Editing a nanobody against endoribonuclease YoeB

The starting design was a nanobody modelled with all three CDR loops against a largely helical face of the bacterial endoribonuclease YoeB, reaching onto the neighbouring strands.

Target sequence: MELRWSKNALKDIEYWKKTDSTKVKRIKELINNIVDSPYEGIGKPEPLRFEWTGYWSRRINSEHRLIYKYNEQYIEIVSCRYHYGK

Starting nanobody: QVQLVESGGGLVQAEGSLRLSCLVSGDAFSDSLLGWYRQAPGKQREFVARINSRGNIYYADSVRGRFTISKDNSKKTLYLQMGSLQPEDTAVYYCRLVSLGIYWGQGTQVTVSS

In silico complex, binder last:
Amino acid sequence: MELRWSKNALKDIEYWKKTDSTKVKRIKELINNIVDSPYEGIGKPEPLRFEWTGYWSRRINSEHRLIYKYNEQYIEIVSCRYHYGK
Amino acid sequence: QVQLVESGGGLVQAEGSLRLSCLVSGDAFSDSLLGWYRQAPGKQREFVARINSRGNIYYADSVRGRFTISKDNSKKTLYLQMGSLQPEDTAVYYCRLVSLGIYWGQGTQVTVSS
Repeated sequence: MELRWSKNALKDIEYWKKTDSTKVKRIKELINNIVDSPYEGIGKPEPLRFEWTGYWSRRINSEHRLIYKYNEQYIEIVSCRYHYGK
Repeated sequence: QVQLVESGGGLVQAEGSLRLSCLVSGDAFSDSLLGWYRQAPGKQREFVARINSRGNIYYADSVRGRFTISKDNSKKTLYLQMGSLQPEDTAVYYCRLVSLGIYWGQGTQVTVSS
């Protein structure tokens, strides 16, 4: 099992490291839960639709989401800032 | 950077006990999912035990009731107390940490004789 960060997600986590360490701690907590239970658990896991089919969302807070894809080989983090749009 | 160093492996007779330790360097210990895995010769690495940042513990069925995972946040050390050891427990034991990455130690050999 690998944990992979997209370029965008790396920018997001670096933003949080510089501006709000509580978001970093929350993101770690979400990742830990995803490793244990990819589609159930904390942060209201929801599947995404359309061009994001296969990706899932977890709430960092009311404004921000962790967007990821899981399979047996890796977890891909694609975003951890902003509200993934509807 | 996160580094993990296992210790406490060795040779022990069947029905004996060992305690493994995993010292974590870096700042991620208390917020992390921590675990022990093992790999016997010619076999795939398999899950042994894990403890999450909230203290919830899981064991592989093959070790439940014989092994105990624990941690000491002040010493940044993960432990595996192994009891009632059998030859089938012979393996290299690895600790693993999950935070913003997945990190492994280099492993410690446990050999259980006759």

Residues are numbered sequentially along each chain, not by an antibody scheme. All structures and binding effects here were computed, and however plausible, none was measured.

In CDR1, D31 lay against target K25 and made a backbone hydrogen bond to target N32, while L33 rested on target N32 and V35. In CDR2, R50 formed a salt bridge with target D36. In CDR3, L100 sat among target W5, I13 and K28, its backbone hydrogen-bonded to W5, and I102 covered target M1, E2 and L3. This design served as the first lead.

The first candidate, L33Q/L100A, replaced the leucines resting on target N32 and V35 and on target W5, I13 and K28. The predicted call was much reduced binding. No reliable pose emerged. Both edits gave up hydrophobic surface, a likely cost, but their effects could not be separated.

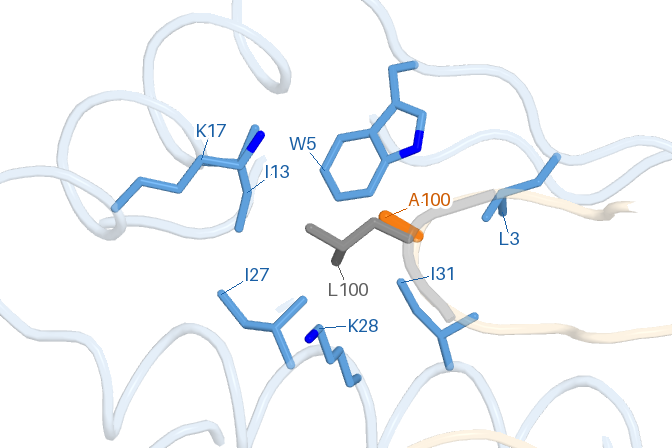
L100A laid onto the earlier pose near target W5, I13 and K28, with the old side chain gray, the new one orange and target residues blue. Here and below, any dashes link polar atoms that lie close in one sampled model; the text goes by what most predictions agree on, which may be fewer bonds.

S53E lengthened a CDR2 serine that only grazed target N32. By the prediction, it appeared to boost binding. The glutamate lay against N32 and hydrogen-bonded to it, probably because it could reach an amide that serine could not. S53E was carried forward in the current lead.

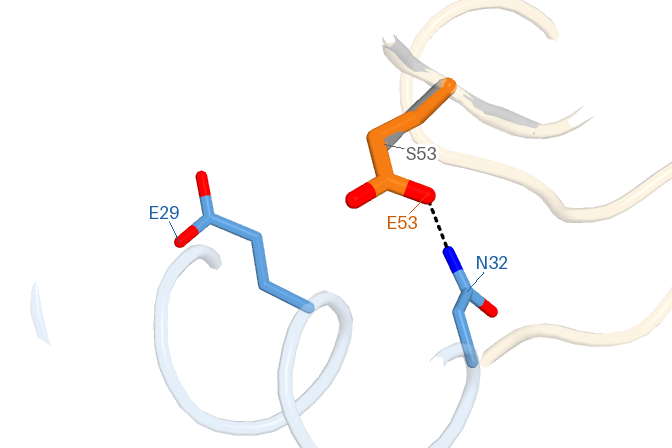
S53E with target E29 and N32.

S99R/G101R changed two small CDR3 residues: S99 lightly touched target L3, K28, I31 and N32, and G101 brushed L3. This variant's binding was assessed as far weaker than that of the current lead. Its placement became uncertain. Two long cations may have crowded the loop or been repelled by target K28.

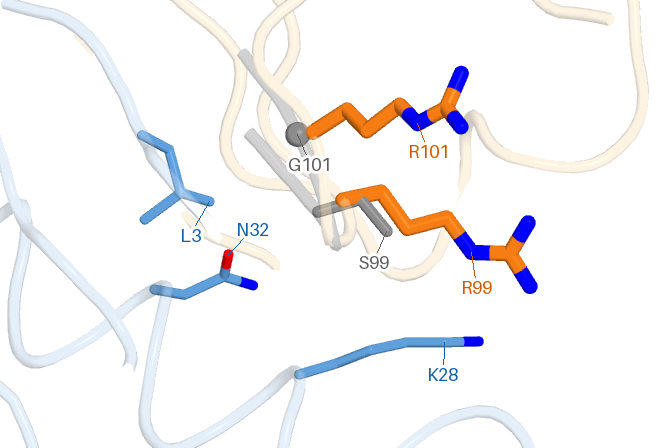
S99R/G101R with target L3, K28 and N32.

I102V shortened the side chain covering target M1, E2 and L3. When it was introduced, the modelled complex was weaker. Valine kept only the contact with E2, suggesting that isoleucine's extra carbon helped it reach the hydrophobic neighbours.

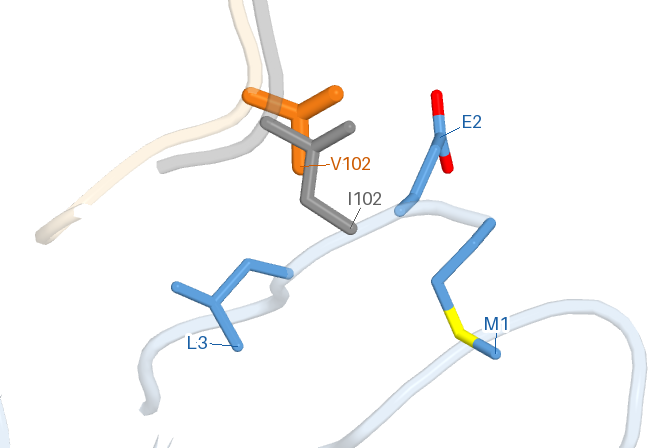
I102V with target M1, E2 and L3.

S32T/L100V altered a CDR1 serine at the edge of target N32 and the leucine against target W5, I13 and K28. The variant was predicted to bind far less avidly than the current lead. The model could not settle on a pose. Valine may have been too short for the patch, although the threonine could also have been responsible.

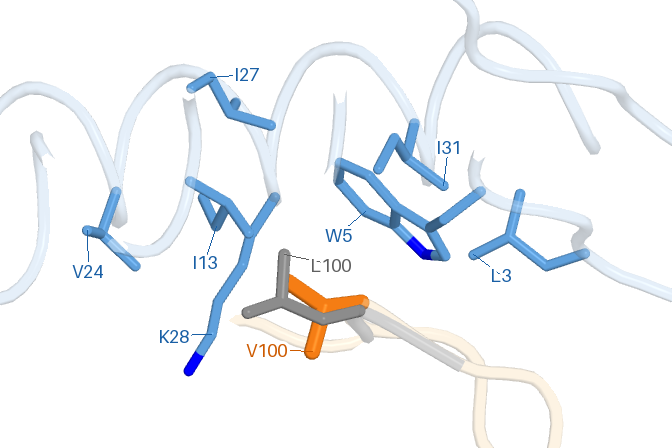
L100V with target W5, I13, K28 and their neighbours.

V98L enlarged a CDR3 valine in slight contact with target I31, N32 and V35. It rendered the nanobody much less potent at binding in the prediction. Leucine did settle against target L3 and V35, so the contacts alone did not explain the loss.

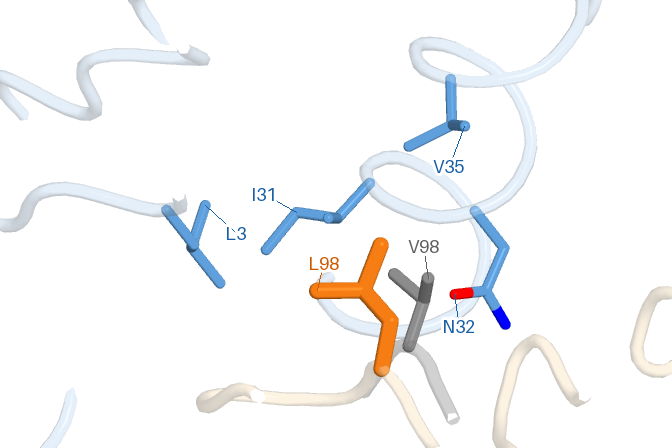
V98L with target L3, I31, N32 and V35.

Next came D31A, at a residue whose backbone hydrogen-bonded to target N32. The predicted call was reduced binding. That bond survived, as a main-chain bond can. The loss may instead have reflected removing a negative charge near target K25 and K28, though no salt bridge had been seen there.

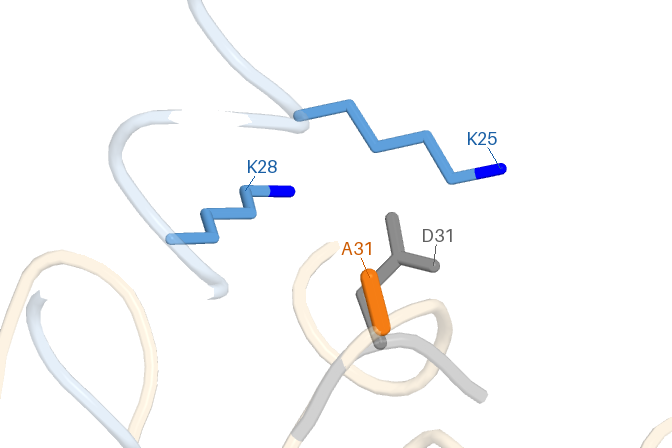
D31A with target K25 and K28.

V98H put an imidazole in place of the valine bordering target I31, N32 and V35. By the prediction, it appeared to compromise binding severely. No dependable pose remained. Since both leucine and histidine fared badly, the position probably had little room for anything larger than valine.

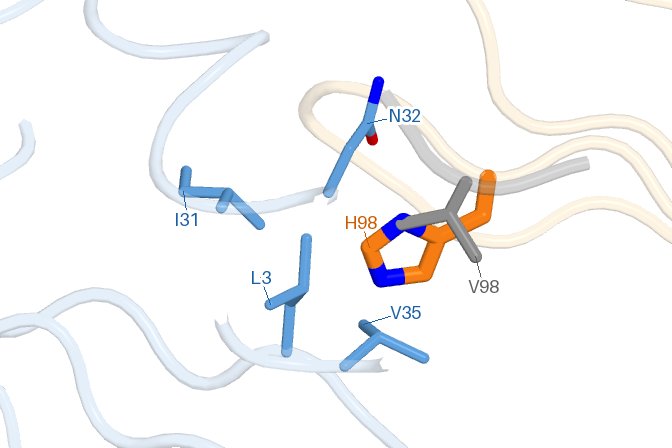
V98H with target L3, I31, N32 and V35.

R50F/S99K replaced the arginine paired with target D36 and the serine skimming target L3, K28, I31 and N32. Binding of this variant was computed to be far weaker than that of the current lead. It had no convincing placement. Phenylalanine could not keep the salt bridge, and lysine brought positive charge near target K28, so either edit might have sufficed.

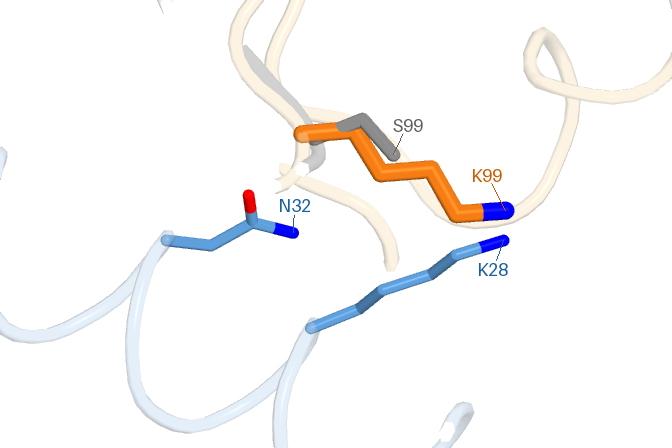
S99K laid onto the earlier pose, with target K28 and N32.

E53Q/L100I changed the glutamate bonded to target N32 and the leucine lying on target W5, I13 and K28. With these edits, the predicted complex was much weaker. The pose was again unresolved. Both swaps looked conservative, but one removed a charge and the other moved a branch toward the backbone, and neither was tested alone.

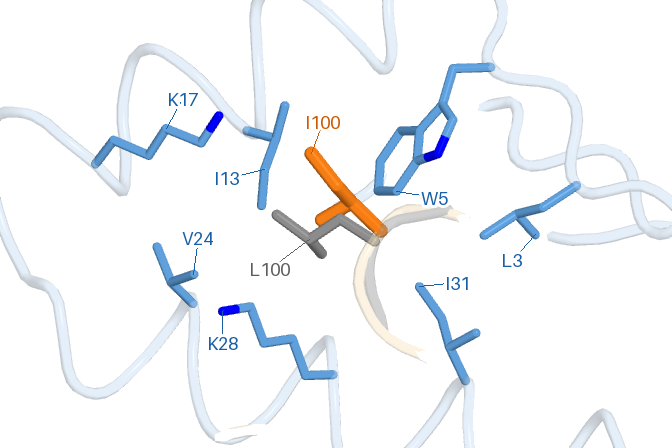
L100I with target W5, I13, K28 and their neighbours.

A28D put an acid on a CDR1 alanine that just reached target K28. The variant was predicted to bind more avidly than the current lead. The aspartate formed a salt bridge with K28, the likely source of the gain. A28D joined S53E in the current lead.

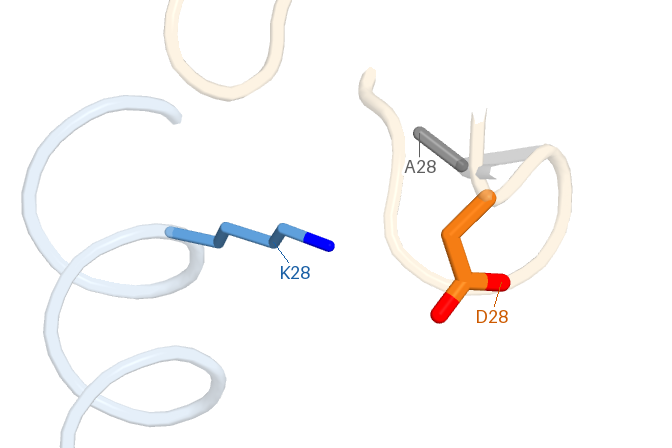
A28D with target K28.

L100D put an acid in place of the leucine among target W5, I13 and K28. It rendered the nanobody far less potent at binding, as modelled. No trustworthy pose was found. This edit isolated position 100 and suggested that a short, charged side chain suited the hydrophobic patch poorly, even with lysines nearby.

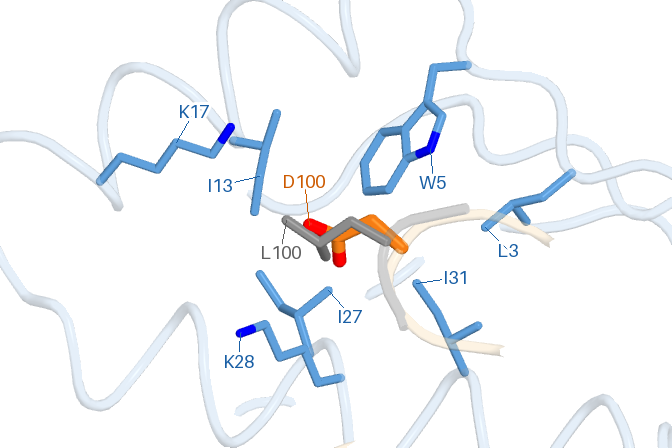
L100D laid onto the earlier pose, with target W5, I13, K17 and K28.

The next candidate, R54Y, replaced a CDR2 arginine that scarcely met target E29. The predicted call was essentially unchanged binding. Tyrosine lay against E29 and hydrogen-bonded to it, while binder E53 packed against target N32 and no longer sat close to the like-charged E29. These apparent gains brought no net benefit, and R54 stayed.

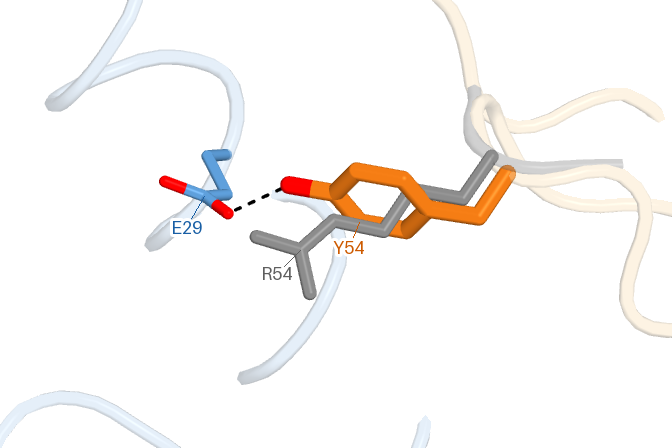
R54Y with target E29.

R54V put a small, branched residue at the same position beside target E29. By the prediction, it appeared to compromise binding greatly. Valine made no lasting contact, and the nanobody shifted. Binder D31 moved its backbone bond from target N32 to K28, and binder L33 gained contact with target K28 and E29. The salt bridge from binder D28 to target K28 was lost, as was binder R50's packing on target D36. A long side chain, whether arginine or tyrosine, may have helped hold that pose.

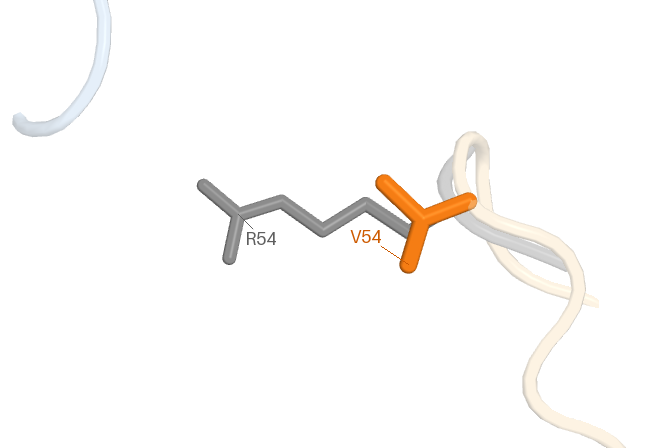
R54V, with the old binder laid onto the new pose and no target residue close enough to draw.

L33I/L100Y changed the leucines lying on target N32 and V35 and on target W5, I13 and K28. This variant's binding was computed to be stronger than that of the current lead. The pose shifted, placing I33 against target K28, E29 and N32. Y100 kept the backbone bond to target W5 and lay against target I13, K17, V24 and K28. Binder D31 switched its backbone bond from target N32 to K28, and framework Y37 gained packing and a hydrogen bond with target D36. Binder D28 lost its salt bridge, and binder R50 its packing on D36.

The aromatic ring may have covered more of the patch, including the lysines' hydrocarbon stems, but neither edit could be credited alone. Both were carried forward.

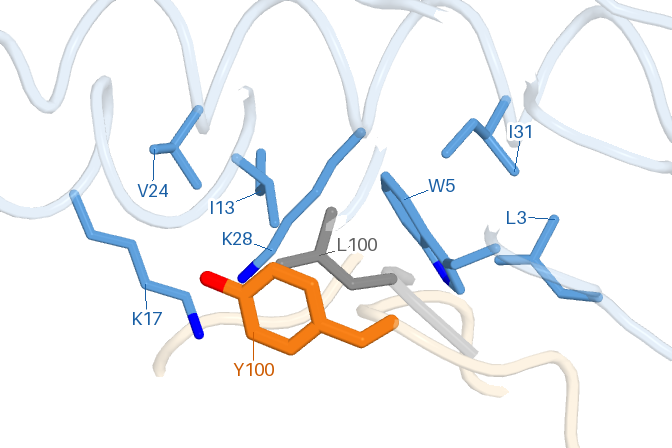
L100Y with target W5, I13, K17, V24 and K28.

D31E lengthened the acid whose backbone now bonded to target K28. When it was introduced, the modelled complex was about as tight as before. The backbone bond persisted, and the extra methylene apparently added nothing. D31 was retained.

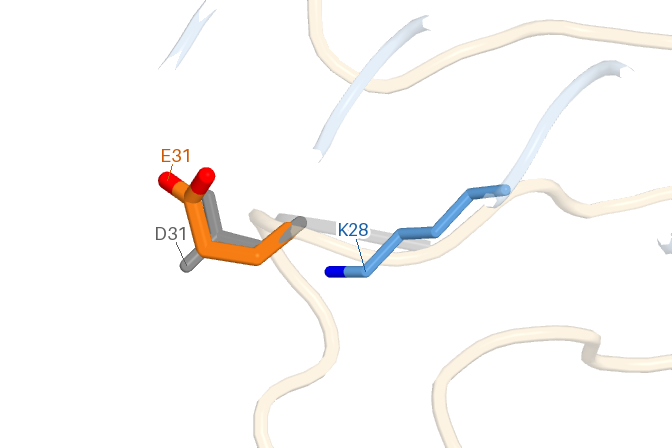
D31E with target K28.

The best design overall was A28D/L33I/S53E/L100Y, predicted to bind far better than the start and with a confidently modelled interface.

Final nanobody: QVQLVESGGGLVQAEGSLRLSCLVSGDDFSDSILGWYRQAPGKQREFVARINERGNIYYADSVRGRFTISKDNSKKTLYLQMGSLQPEDTAVYYCRLVSYGIYWGQGTQVTVSS

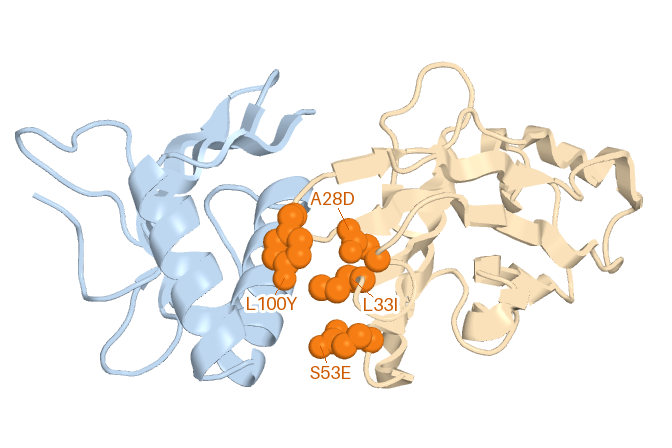
The whole final complex, with the target pale blue, the binder pale orange and side chains differing from the start as orange spheres.

The predictions favored a hydrophobic CDR3 with closely matched shapes: tyrosine at 100 across target I13, K17, V24 and K28, with its backbone bonded to W5; compact valine at 98 on target I31 and N32; and isoleucine at 102 on target L3 and V35. In CDR1, I33 lay along the target helix. Polar contacts completed the final interface, though these were not tested by editing: binder N52 bonded to target E29, Y37 to target D36, and R96 to target N32 while also forming a salt bridge with D36.

The predictions also favored acids at binder positions 28, 31 and 53, with a caution. In the final pose D28 had lost its bridge and E53 lay on target K25, close to the like-charged E29, so the contacts that accompanied their gains had not lasted. They disfavored larger residues at 98, valine at 54 or 102, alanine at 31 and aspartate at 100. Cations at 99 or 101 and alanine, valine or isoleucine at 100 also looked unpromising, although each was tried only alongside another edit.